# Changing an antibody Fv against a putative pterin-4-alpha-carbinolamine dehydratase

The target is the putative pterin-4-alpha-carbinolamine dehydratase of Thermosynechococcus vestitus.

Target sequence: MAERLSPADIEAQLANLPGWKQVGDRLEQTFTFKDFLGSIAFVNRLVDPAEQAGHHPDLSISWNRVTVCLTTHDVGGITQKDIDLAKVISNLAVV

Starting Fv, numbered sequentially along each chain: VH: QVQLVQSGAEVKKPGSSVKVSCKASGGTLSDSAIHWVRQAPGQGLEWIGRIDTYLDVLNYNQKFKGRATITADKSTSTAYMELSSLRSEDTAVYYCARVDYYSRSNQMYWGQGTLVTVSS VL: QIQLTQSPSSLSASVGDRVTITCSASSSVVLVYWYQQKPGKAPKAWIYYTYRLASGVPSRFSGSGSGTDYTLTISSLQPEDFATYYCQQFDRYSWTFGGGTKVEIK

All structures here, and all verdicts on whether binding rises, falls or holds, are computed rather than measured.

## Heavy p.Tyr54Lys and p.Tyr102Asn, light p.Phe90Tyr

This mutant ranks lower than the starting design, which remains the running best. Heavy Lys54 trades tyrosine's contacts with target Lys34 for a hydrogen bond to the neighboring Thr32 backbone. Heavy Asn102 still touches target Gly38 but loses Asp35 and Leu37. Light Tyr90 adds hydrogen bonds near the target's C-terminus, apparently too little to offset losing the heavy-chain rings.

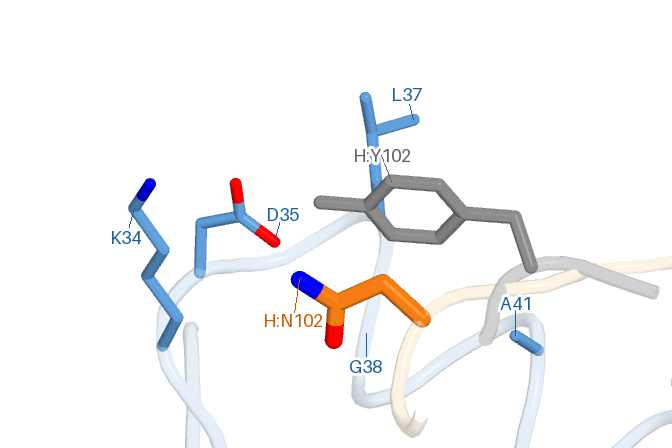
Heavy p.Tyr102Asn, with the old side chain gray, the new one orange, and target residues including Asp35, Leu37 and Gly38 blue. Each close-up shows one of several predicted models, with close polar atoms joined by dashes; only those that persist from model to model count as bonds in the text.

## Heavy p.Tyr54Asp and p.Val99Trp, light p.Arg92His

Computed binding goes down slightly. Heavy Asp54 forms a salt bridge with target Lys34, heavy Trp99 stays against target Val95, and light His92 leaves target Asn91 for Asn16, Leu17 and Pro18. The binder also shifts, breaking heavy Arg50's hydrogen bond to target Val95, which may cancel the gains.

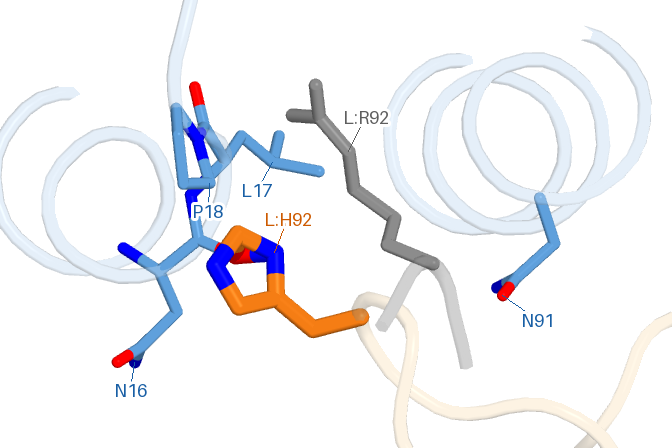
Light p.Arg92His near target Asn16, Leu17, Pro18 and Asn91, with the old binder overlaid on the new pose.

## Heavy p.Arg104Pro, light p.Val30Tyr and p.Arg52Lys

This mutant comes out ahead in the prediction and becomes the running best. Where light Val30 reaches only target Val88, tyrosine lies along Asp84, Lys87 and Val88. Heavy Pro104 keeps target Asn44 but gives up a salt bridge to Asp48, while light Lys52 preserves its own bridge to that aspartate. The ring's broader coverage of the helix is a plausible source of the gain, though it is not tested alone.

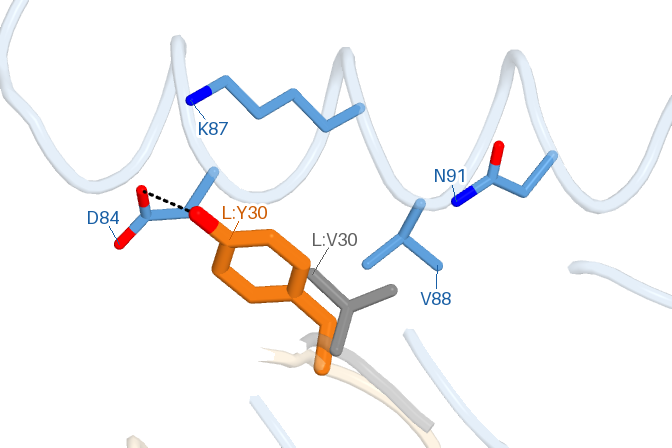
Light p.Val30Tyr beside target Asp84, Lys87 and Val88.

## Heavy p.Pro104Asp, light p.Arg92Leu

The ranking hardly moves, so neither change is kept. Heavy Asp104 loses proline's contact with target Asn44. Light Leu92 rests against target Asn16, replacing hydrogen bonds to Asn16 and Asn91. The binder settles differently, and new contacts with target Phe33, Val94 and Val95 may compensate.

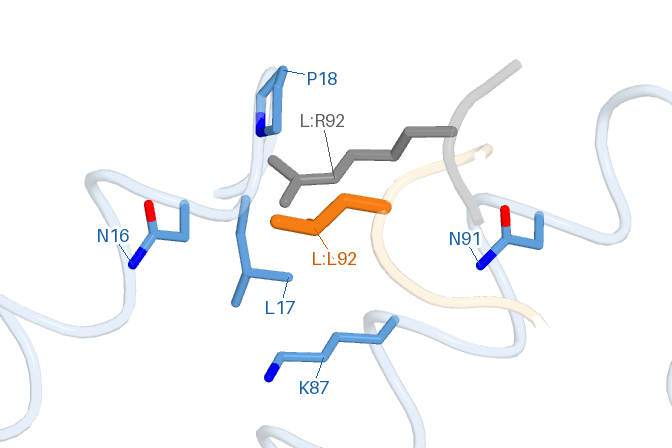
Light p.Arg92Leu near target Asn16 and Asn91.

## Heavy p.Val99Trp and p.Ser105Gln

Computed binding holds about level, and the running best stands. Heavy Trp99 extends valine's contact with target Val95 to Arg45 and Val94, while heavy Gln105, like serine, only grazes target Arg45. Heavy Ala33 loses its contact with target Val95, so the larger ring may simply redistribute the packing.

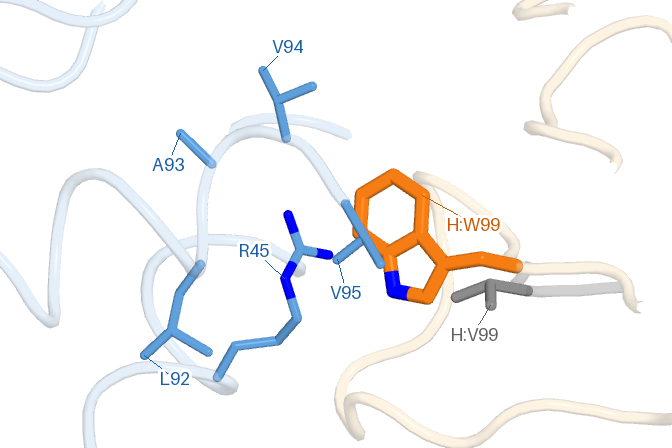
Heavy p.Val99Trp beside target Arg45, Val94 and Val95.

## Light p.Tyr30Lys, p.Arg92Leu and p.Trp95Leu

The prediction puts this mutant behind the running best. Light Lys30 forms a salt bridge with target Asp84 and still lies against Lys87 and Val88. Light Leu92 exchanges a hydrogen bond to target Asn16 for packing against Ser90 and Val94, and light Leu95 loses tryptophan's faint contacts. A charge pair may be a poor substitute for the ring at light 30, but any of these changes could contribute.

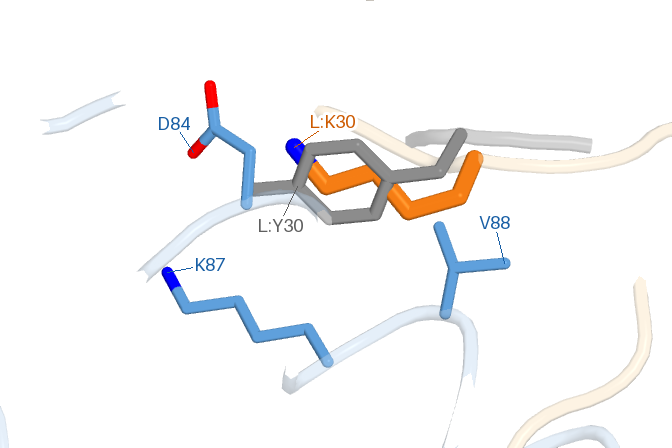
Light p.Tyr30Lys with target Asp84, Lys87 and Val88.

## Heavy p.Ser103Lys, light p.Asp91Tyr and p.Tyr93Trp

Together these changes rank lower. Heavy Lys103 loses the hydrogen bond that serine's backbone makes to target Arg45. The larger light-chain residues gain nothing: Tyr91 still only brushes target Asn91, and Trp93 meets target Val94 just as tyrosine does. Added bulk seems to disturb existing contacts for little return.

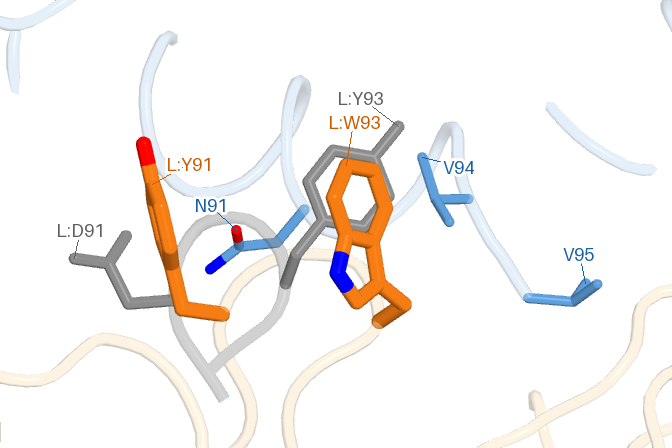
Light p.Tyr93Trp and p.Asp91Tyr near target Asn91, Val94 and Val95.

## Light p.Tyr51Asn and p.Tyr93Gly

Computed binding goes up, making this the running best. Both positions actually lose contact: light Asn51 drops a hydrogen bond to the target's Asp48 backbone and only skims Gln52, while light Gly93 largely releases target Val94. However, heavy Tyr101 moves from target Phe33, Lys34 and Gly38 onto Val94 and Val95, hydrogen bonding to the latter's backbone. Removing the ring at light 93 may make room for it.

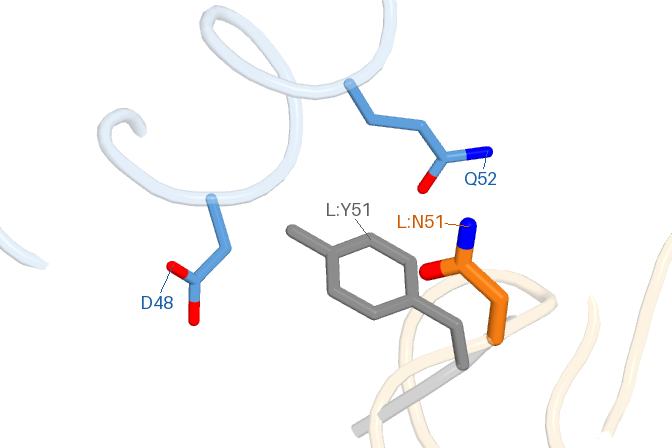
Light p.Tyr51Asn beside target Asp48 and Gln52.

## Heavy p.Val99Gly, light p.Phe90Arg and p.Arg92Gly

This mutant ranks higher, and all three changes carry forward. Heavy Gly99 mostly withdraws from target Val95, and heavy Met108 packs there instead. Light Arg90 loses phenylalanine's packing against target Asn91, but light 90 and 92 both keep their backbone hydrogen bonds to it, which need no particular side chain. Trimming may allow a closer fit, though the contacts do not clearly explain the gain.

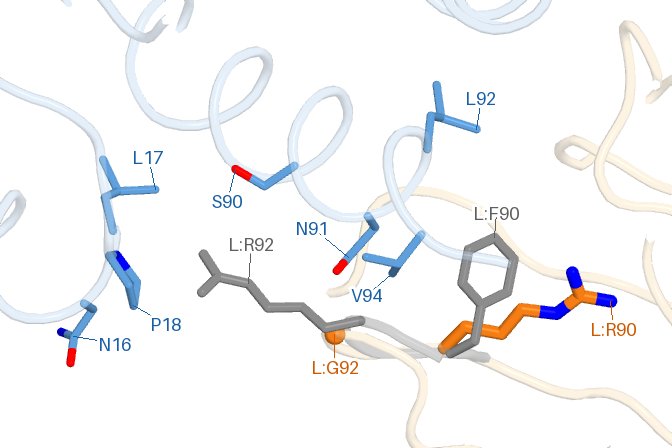
Light p.Arg92Gly and p.Phe90Arg near target Asn16, Asn91 and Val94.

## Heavy p.Thr53Leu and p.Ser105Ile

The prediction is roughly a tie, leaving the running best in place. Before and after, heavy 53 scarcely reaches target Lys34, and heavy 105 scarcely reaches target Arg45. Greasier side chains probably have little to bury at these margins.

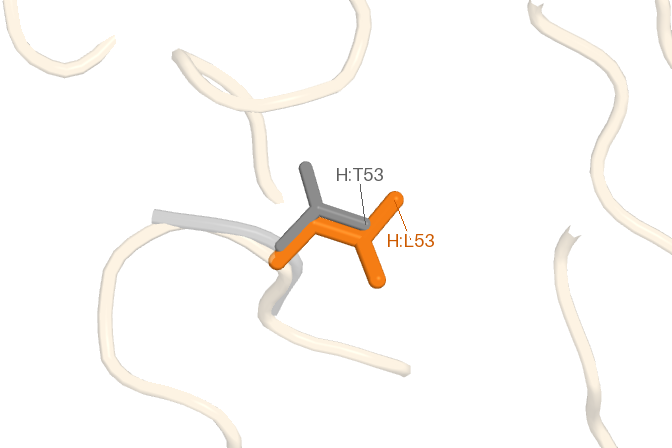
Heavy p.Thr53Leu, with no target residue near enough to draw.

## Heavy p.Leu55Phe and p.Met108Tyr

Computed binding is essentially unchanged, and the pair is set aside. Heavy Phe55 reaches target Phe33, where leucine has no lasting contact, and heavy Tyr108 takes over methionine's packing against target Val95. Hydrogen bonds are both gained and lost elsewhere, suggesting an even trade.

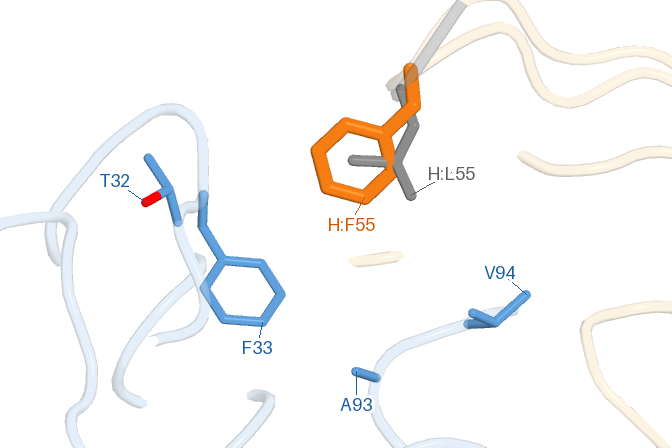
Heavy p.Leu55Phe near target Thr32, Phe33 and Val94.

## Heavy p.Ser105Ile and p.Met108Tyr, light p.Trp95Leu

This mutant ranks about level with the running best and is not kept. Heavy Ile105 stays at the fringe of target Arg45, heavy Tyr108 again covers target Val95, and light 95 has no stable partner with either side chain. These positions appear tolerant in this design.

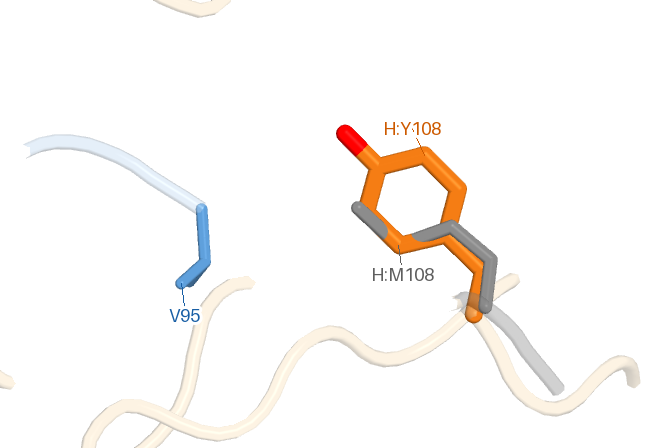
Heavy p.Met108Tyr beside target Val95.

## Heavy p.Arg50Phe, light p.Tyr30Leu and p.Tyr33Phe

Computed binding drops sharply. Heavy Phe50 cannot supply arginine's hydrogen bond to the backbone of target Val95. Light Leu30 keeps target Lys87 and Val88 and adds Asn91, but loses the packing and hydrogen bond that tyrosine now has with Asp84. Light Phe33 loses a faint contact with target Leu92. Every change removes a polar group, and the lost hydrogen bonds probably matter, though their shares cannot be separated.

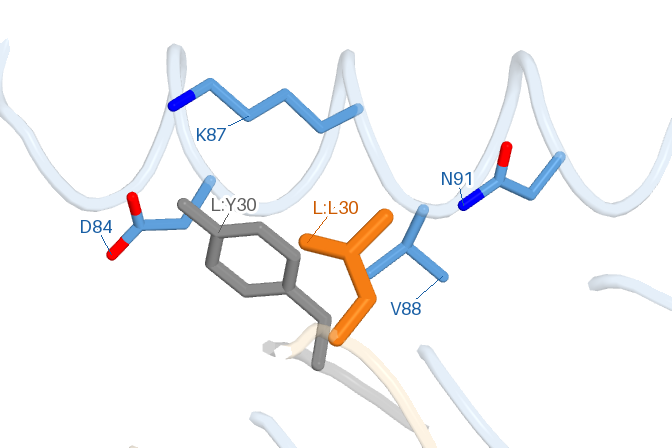
Light p.Tyr30Leu with target Asp84, Lys87, Val88 and Asn91.

## Heavy p.Asn106Tyr, light p.Tyr30Val

This pair comes out behind in the prediction. Heavy Tyr106 swaps a hydrogen bond to target Arg45 for packing against Arg45, Leu92 and Val95, plus bonds to the target backbone at Asn91 and Val94. Light Val30, like leucine, falls short of target Asp84. The new contacts apparently do not repay those losses.

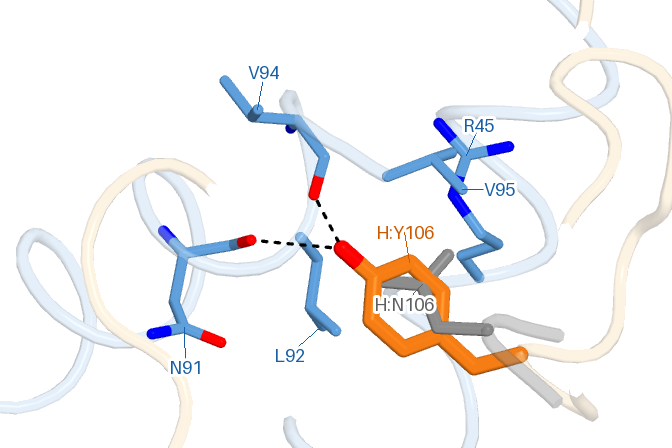
Heavy p.Asn106Tyr among target Arg45, Asn91, Leu92, Val94 and Val95.

## The resulting design

The overall best carries heavy p.Val99Gly and p.Arg104Pro, with light p.Val30Tyr, p.Tyr51Asn, p.Arg52Lys, p.Phe90Arg, p.Arg92Gly and p.Tyr93Gly. It ranks far above the start, and its interface is predicted with confidence.

Final sequence: VH: QVQLVQSGAEVKKPGSSVKVSCKASGGTLSDSAIHWVRQAPGQGLEWIGRIDTYLDVLNYNQKFKGRATITADKSTSTAYMELSSLRSEDTAVYYCARGDYYSPSNQMYWGQGTLVTVSS VL: QIQLTQSPSSLSASVGDRVTITCSASSSVYLVYWYQQKPGKAPKAWIYYTNKLASGVPSRFSGSGSGTDYTLTISSLQPEDFATYYCQQRDGGSWTFGGGTKVEIK

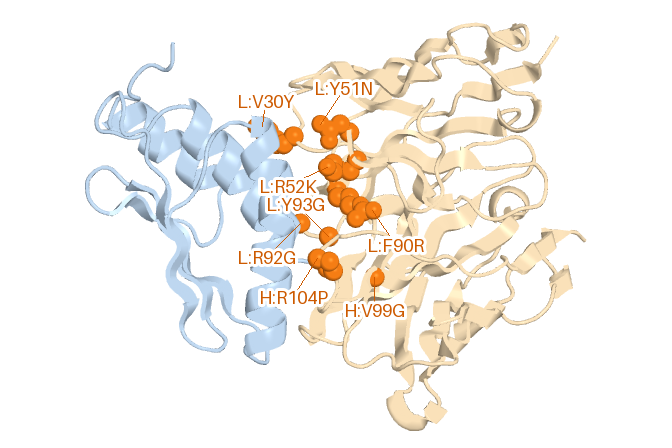
The final complex, with the target pale blue, the binder pale orange and the changed side chains as orange spheres.

## What this target wants from a binder

The predictions favor surrounding the target's terminal Val95. Heavy His35, Arg50 and Tyr101 hydrogen bond to its backbone, while heavy Ala33 and either methionine or tyrosine at heavy 108 pack against it.

They also favor tyrosines that combine packing with a hydrogen bond: light 30 along target Asp84, Lys87 and Val88, heavy 54 at target Phe33 and Lys34, and heavy 102 at target Asp35, Leu37 and Gly38. Light Leu31 and Tyr49 cover nonpolar target Pro49 and Leu92, and a positive side chain at light 52 pairs with target Asp48. Small polar heavy Ser103 and Asn106 hold target Arg45, while the backbone at light 90 and 92 holds target Asn91.

Glycines at heavy 99 and light 92 and 93 accompany predicted gains, perhaps by giving neighbors room. Since the changes come in groups, each preference is an inference. On that basis, the predictions argue against replacing heavy Arg50 or the anchoring tyrosines, and against adding bulk merely to collect contacts.